# Mutating a minibinder against a Leptospira PF10387 family protein

An aspartate on an exposed strand sits at the centre of the binding site on this PF10387 family protein from Leptospira, with hydrophobic side chains and a neighbouring helix close by. A 93-residue minibinder is mutated against this site, each trial building on the running best and being compared with it. All structures and changes in binding described here come from computation, not measurement.

Target sequence: MKKIVSVKPEFESLSVQVKFDSGEDFKFNLSNELFGPIGTELKKRSQFDSVKVDPLRGVIEWDNGFDVCADFLYKQFKKTNQKRTV

Starting binder: GGWFLAEAIDEEGRRYLVAARVSGDRLIIIQYDLKTKRFRVFIRPKEYVEDESEESYKEALSRELGIVEFSNVREVPGVSADEMAELMIALHQ

Folding the sequences together gives this model.
Amino acid sequence: MKKIVSVKPEFESLSVQVKFDSGEDFKFNLSNELFGPIGTELKKRSQFDSVKVDPLRGVIEWDNGFDVCADFLYKQFKKTNQKRTV
Amino acid sequence: GGWFLAEAIDEEGRRYLVAARVSGDRLIIIQYDLKTKRFRVFIRPKEYVEDESEESYKEALSRELGIVEFSNVREVPGVSADEMAELMIALHQ
Repeated sequence: MKKIVSVKPEFESLSVQVKFDSGEDFKFNLSNELFGPIGTELKKRSQFDSVKVDPLRGVIEWDNGFDVCADFLYKQFKKTNQKRTV
Repeated sequence: GGWFLAEAIDEEGRRYLVAARVSGDRLIIIQYDLKTKRFRVFIRPKEYVEDESEESYKEALSRELGIVEFSNVREVPGVSADEMAELMIALHQ
């Protein structure tokens, strides 16, 4: 199971910068994930900037209840690296 | 694929509407708490379900959310997550 050790919101690009426990850094763009009342709340800086790591559940989580797991983010990271190495 | 939609009860007896759909490379889960009327959204790898069957969705939701009972299982056409959330509110009304 992959773990996230830190997360940093980048509101200007609706992205999160994560660091995995294996040392890799990855920036993931959330713009396609932010729809409706739940997603609209995250388009406000104060809400977007609430993101934090929950290391016991293996997720990053926002105050409004939006939740993205580390395994998903690591999968996206690996797809980006596969694309670059090919 | 469409949305799996059901009523659910978790290990603590809390009651929800839950919806799940594979879209692209992700499994999207929407949980609507029938008491508090609050939503939660969970983004997971699509591989968390074996296929798009009712059984696979139930297994994933039981594992991810601690759900122990499902009822009124139905399928909804592949509307957006926003539209699904609006439907869940309407069904509670």

In the starting model, the binder's fourth strand pairs with the target's strand through backbone hydrogen bonds, from Val41 to target Gly65 and Asp67 and from Ile43 to target Asp67 and Cys69. Binder Arg40 and Arg44 both form salt bridges with Asp67. On one flank, binder Asp25, Glu47 and Tyr48 reach the target helix that carries Asp71, Lys75, Gln76 and Lys79. On the other, the binder's second helix lies near target Phe35 to Ile38. All mutations are in the binder.

## Trial 1: F39Y + P45V + E47S + D82S

Together, F39Y + P45V + E47S + D82S lower the predicted affinity. On the fourth strand, Tyr39 adds contact with target Pro37 and a hydrogen bond to the Ile38 backbone, while Val45 keeps target Phe72 but trades Asp71 for Lys75. Ser82, in the second helix, retains the hydrogen bond to target Gly36 without the packing. Loop residue Ser47 loses the salt bridge to target Lys75, a plausible cost, though the four effects cannot be separated. The starting design remains the running best.

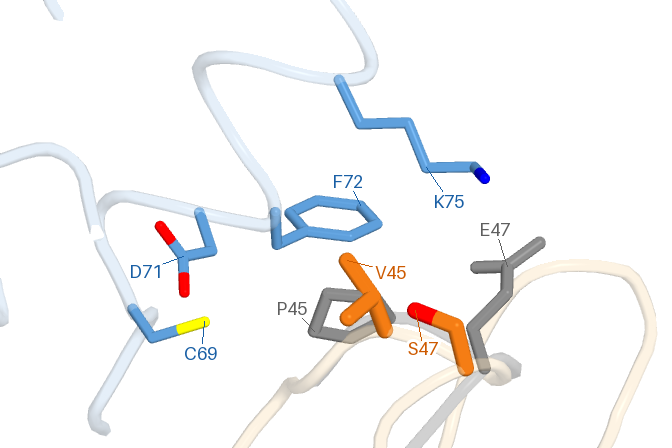
P45V and E47S beside target Cys69, Asp71, Phe72 and Lys75, with old side chains in gray, new ones in orange and target residues in blue. Only one of the repeated predictions is pictured each time, with dashes for its possible hydrogen bonds; the description keeps to bonds found in a majority of the models.

## Trial 2: E47M

E47M alone is predicted to be damaging. The salt bridge from this loop to target Lys75 gives way to packing by methionine, and binder Pro45 also gains contact with the lysine. Nonpolar contact apparently does not repay the lost charge pair, and Glu47 stays.

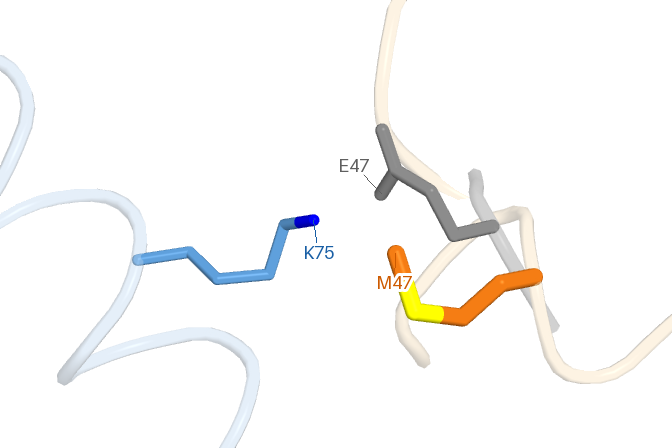
E47M next to target Lys75.

## Trial 3: E11D + Y32R + P77E

The combination E11D + Y32R + P77E ranks higher and becomes the running best. Positions 11 and 77 lie in loops and position 32 in the third strand, and none makes steady contact with the target before or after. An effect on the binder's own fold or charge is possible, but the contacts offer no explanation.

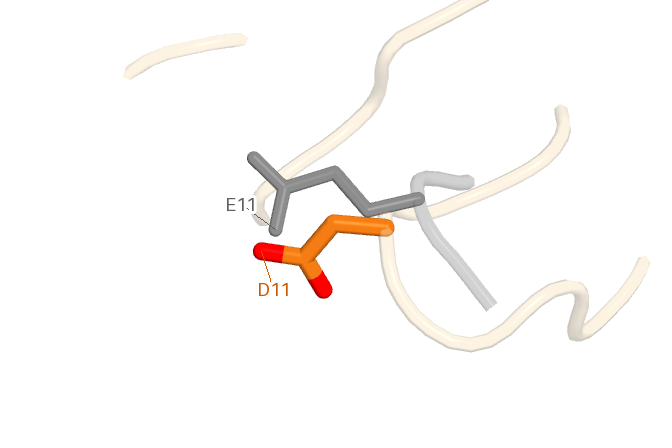
E11D, with no target residue near enough to be drawn.

## Trial 4: V41T + Y48F + A81P + D82G

V41T + Y48F + A81P + D82G is predicted to stabilize the complex, and all four are carried forward. Thr41 preserves the strand pairing and the contact with target Phe66, but no longer rests on Ile38. In the second helix, Pro81 meets target Phe35 as alanine did. Loop residue Phe48 gives up the hydrogen bond to target Asp71, and Gly82 the one to Gly36. The design thus improves while shedding contacts, and this trial cannot say which mutation is responsible.

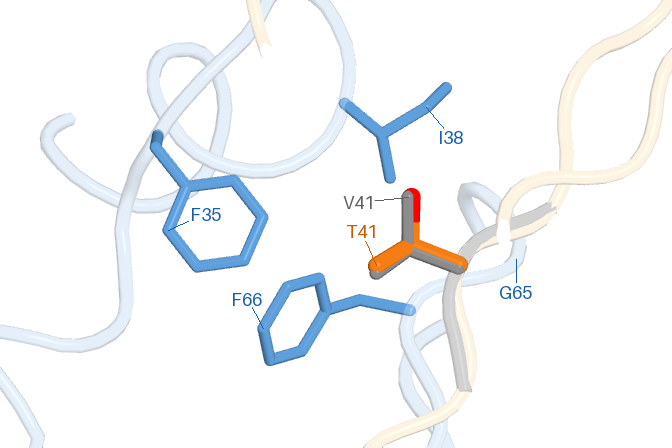
V41T among target Phe35, Ile38, Gly65 and Phe66.

## Trial 5: T41V

With the single reversion T41V, predicted affinity is much lower. Valine regains target Ile38 and makes the same backbone hydrogen bonds, while binder Ala85 loses contact with target Pro37. The two side chains are similar in shape, so the hydroxyl seems to matter, perhaps by influencing how the neighbouring helix settles. Thr41 is retained and probably contributed to the previous gain.

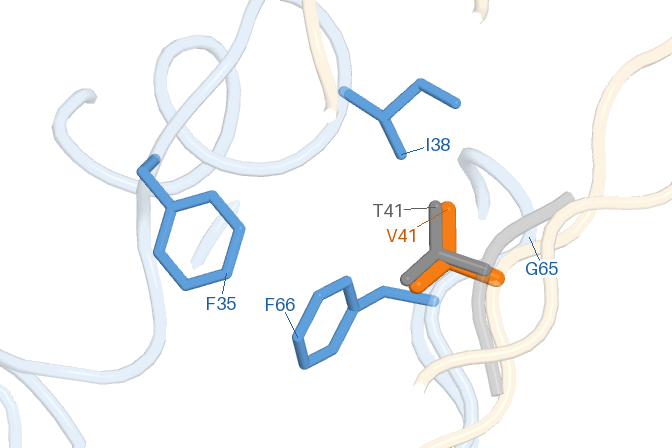
T41V with target Phe35, Ile38, Gly65 and Phe66.

## Trial 6: F39Y

F39Y by itself ranks far lower and is discarded. Both rings lie against target Ile38, and the tyrosine lacks the backbone hydrogen bond it made in trial 1. A hydroxyl without a partner may be costly at this strand position, although the unchanged contact does not account for so large a loss.

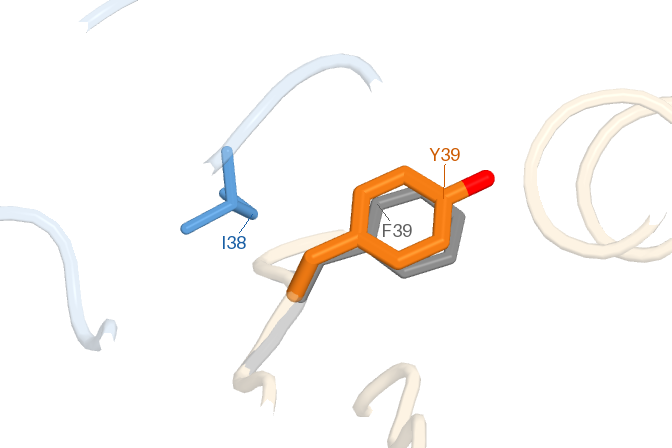
F39Y against target Ile38.

## Trial 7: R38F + R40L

The pair R38F + R40L is predicted to destabilize the complex severely and is not kept. Both positions are on the fourth strand. Arg38 only grazes target Asp63 and Asn64, and phenylalanine finds no steady partner. Arg40 bridges target Glu61 and Asp67 despite the like charge of Arg57 nearby, whereas leucine merely rests on Gly65. Binder Ile43 also loses target Phe66. The missing salt bridges are the likeliest cause, since a hydrocarbon side chain cannot complement these acidic residues.

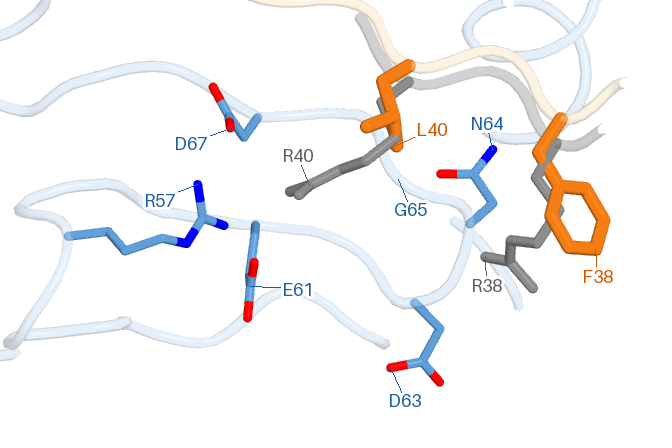
R40L and R38F near target Arg57, Glu61, Asp63, Asn64, Gly65 and Asp67.

## Trial 8: F39R + R44A + F48S + A85S

A large fall in predicted affinity follows F39R + R44A + F48S + A85S, so the running best stands. Arg39 still reaches target Ile38, but Ala44 forfeits the salt bridge to Asp67 and most of the contact with Cys69. Ser48 loses what little contact phenylalanine had, and Ser85, in the second helix, only brushes target Pro37. Binder Ile43 loses target Val68 as well. Several parts of the interface thin at once, so no single mutation can be blamed.

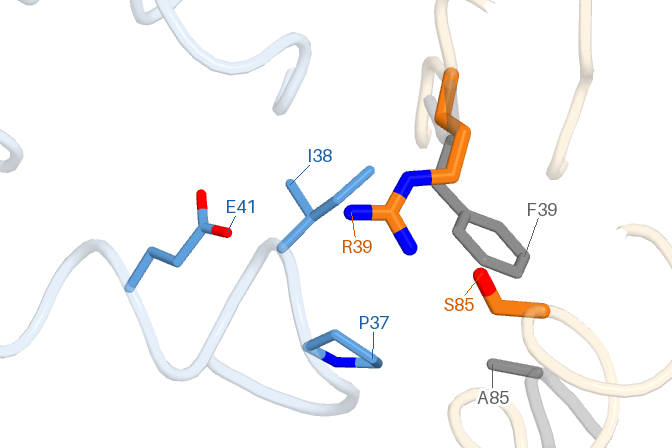
F39R and A85S beside target Pro37, Ile38 and Glu41.

## Trial 9: D25S + R40Q + P81I + G82V

D25S + R40Q + P81I + G82V ranks far below the running best and is dropped. No reliable binding pose emerges, so only the former contacts can be described. Loop residue Asp25 engaged target Gln76 and Lys79, Arg40 engaged Glu61 and Asp67, and Pro81 and Gly82 lay by Phe35 and Gly36. Neutralizing two charged anchors while adding bulk to the helix could reasonably unsettle the fit.

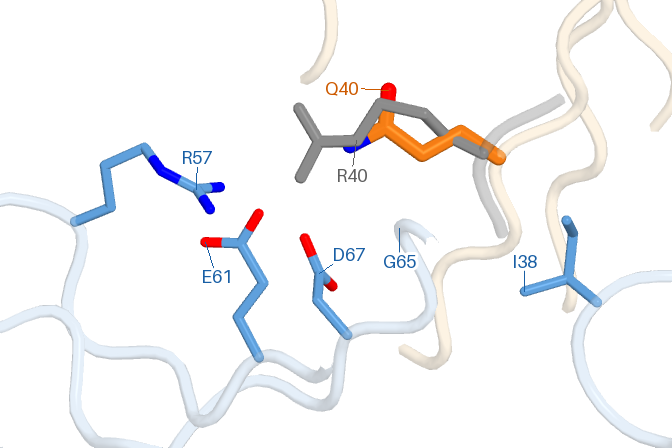
R40Q with target Ile38, Arg57, Glu61, Gly65 and Asp67.

## Trial 10: T41V + I43T

T41V + I43T is predicted to be highly damaging and is rejected. The complex cannot be modelled with confidence. In the running best, Ile43 sits among target Phe35, Phe66, Val68 and Phe72, a hydrophobic cluster that should suit a smaller, polar threonine poorly. However, T41V is already costly alone, which leaves the share of I43T uncertain.

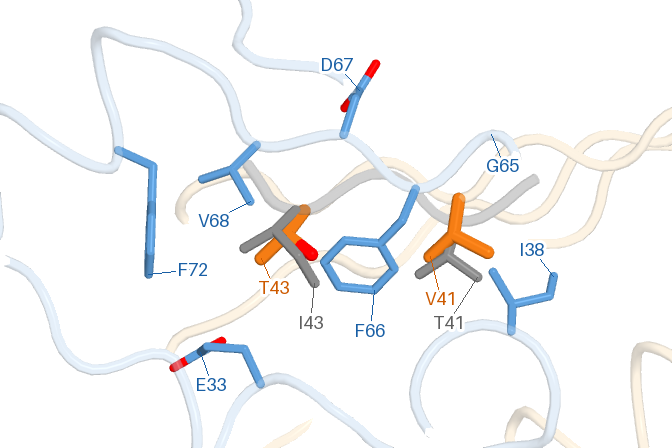
I43T and T41V among target Glu33, Ile38, Gly65, Phe66, Asp67, Val68 and Phe72.

## Trial 11: D25N

Predicted affinity is lower with D25N. The aspartate forms a salt bridge with target Lys79 and a hydrogen bond with Gln76, while asparagine only skims these residues and Phe72. Because size hardly changes, the negative charge appears to be what secures this loop against the target helix. Asp25 stays.

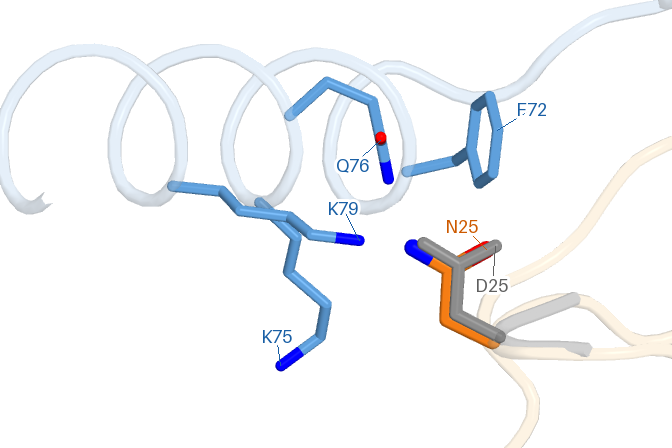
D25N facing target Phe72, Lys75, Gln76 and Lys79.

## Trial 12: D25Q + F39Q + I43W + E47W

The set D25Q + F39Q + I43W + E47W ranks much lower and is not adopted. Its placement on the target is too uncertain for new contacts to be assigned. It removes the acidic partners of target Lys79 and Lys75 and the ring that covered Ile38. Tryptophan may also be too large for the hydrophobic site of Ile43, though that is not tested separately.

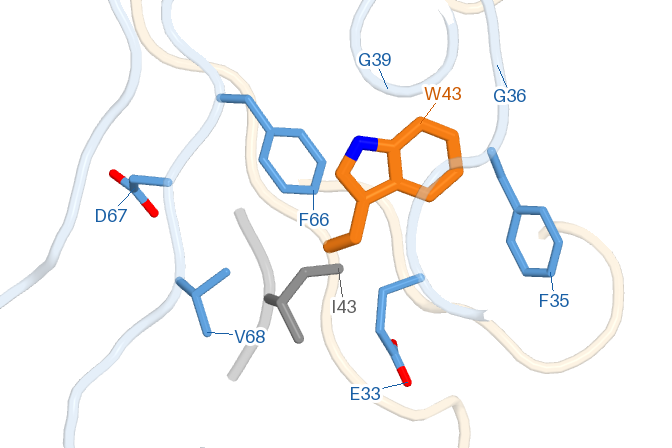
I43W amid target Glu33, Phe35, Gly36, Gly39, Phe66, Asp67 and Val68.

## Trial 13: R26I + I28V + I43T + P81G

R26I + I28V + I43T + P81G is predicted to destabilize the complex greatly, leaving the running best unchanged. Again there is no dependable pose. Arg26, on the third strand, had paired with target Glu33 and lain against Phe72. Its strand neighbour Ile28, along with Ile43 and Pro81, had surrounded target Phe35. Shrinking all three presumably uncovers that ring just as a salt bridge is lost.

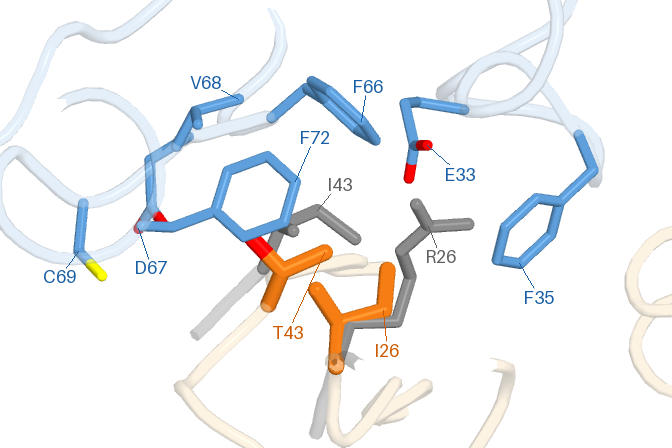
I43T and R26I near target Glu33, Phe35, Phe66, Asp67, Val68, Cys69 and Phe72.

## Trial 14: F48Y + G82D

The double reversion F48Y + G82D is predicted to be advantageous and gives a new running best. Tyr48 recovers its hydrogen bond to target Asp71, and Asp82 its bond to the Gly36 backbone, where phenylalanine and glycine made only slight contact. Either or both may be responsible. The result suggests that trial 4 improved in spite of its mutations at these two positions, taken together.

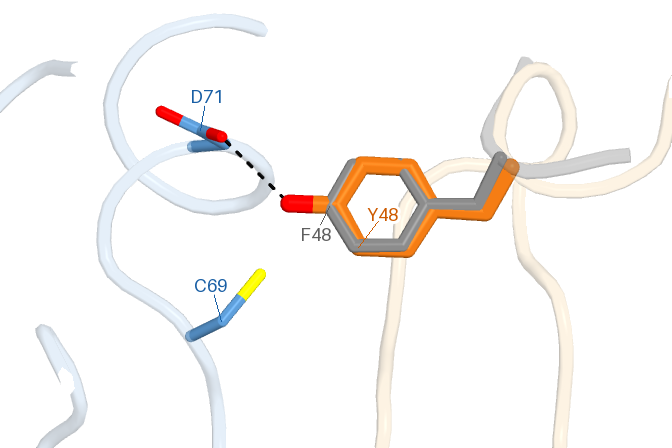
F48Y beside target Cys69 and Asp71.

## Trial 15: R44V

R44V sharply lowers predicted affinity and is not kept. Valine still touches target Cys69 but cannot form the salt bridge to Asp67, and binder Ile43 loses target Val68, as it did in the design containing R44A. The arginine therefore seems both to supply a charge pair and to help seat the fourth strand.

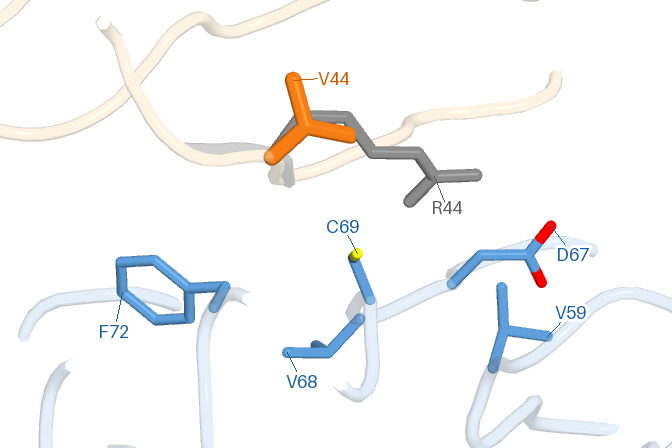
R44V with target Val59, Asp67, Val68, Cys69 and Phe72.

## Trial 16: A85F

A85F is predicted to stabilize the complex and is adopted. From the second helix, alanine reaches only target Pro37, whereas phenylalanine spreads across Phe35, Gly36, Pro37 and Ile38. Binder Arg40 gains contact with target Gly65, while binder Phe39 loses Pro37 and Thr41 loses Ile38, contacts present in the preceding running best. Broader burial of this nonpolar patch probably outweighs those losses.

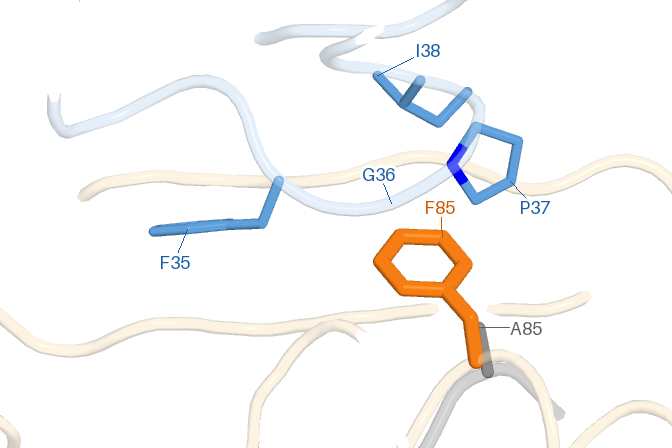
A85F against target Phe35, Gly36, Pro37 and Ile38.

## The final design

The best design overall carries E11D + Y32R + V41T + P77E + A81P + A85F. It ranks far higher than the start, and its interface is predicted with confidence.

Final binder: GGWFLAEAIDDEGRRYLVAARVSGDRLIIIQRDLKTKRFRTFIRPKEYVEDESEESYKEALSRELGIVEFSNVREVEGVSPDEMFELMIALHQ

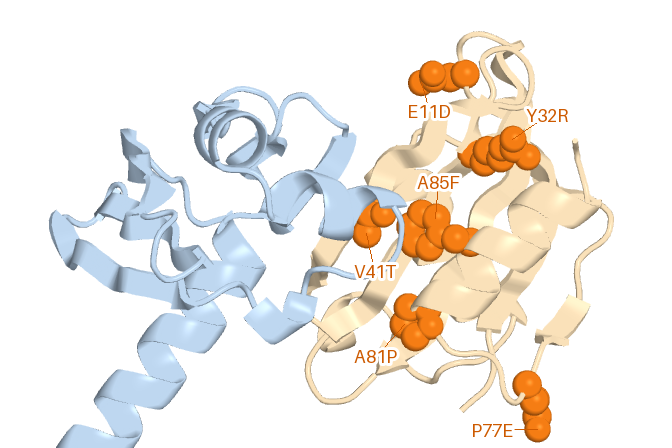
The final complex, with the target in pale blue, the binder in pale orange and side chains that differ from the start as orange spheres.

## What the target wants from a binder

The predictions favor a binder strand paired with target Gly65, Asp67 and Cys69, with threonine in preference to valine at binder position 41. Ile43 occupies the cluster of target Phe35, Phe66, Val68 and Phe72, and every design that replaces it fares badly, though always alongside other mutations. Binder Ile28 and Pro81 add cover for Phe35. Phenylalanine is favored over alanine at position 85, across target Phe35 to Ile38, and over tyrosine at position 39.

Around this core, the predictions favor matched charges: binder Arg44 for target Asp67, Asp25 for Lys79 and, on less direct evidence, Arg40 for Glu61 and Asp67 and Arg26 for Glu33. Glutamate is preferred to methionine at position 47, although its bridge to target Lys75 is not a steady feature of the final model. Binder Tyr48 and Asp82 are favored as a pair, hydrogen bonding to target Asp71 and Gly36. The changes to avoid are those that neutralize the charged anchors or strip nonpolar cover from the core, and even mutations as conservative as T41V and F39Y carry large predicted costs.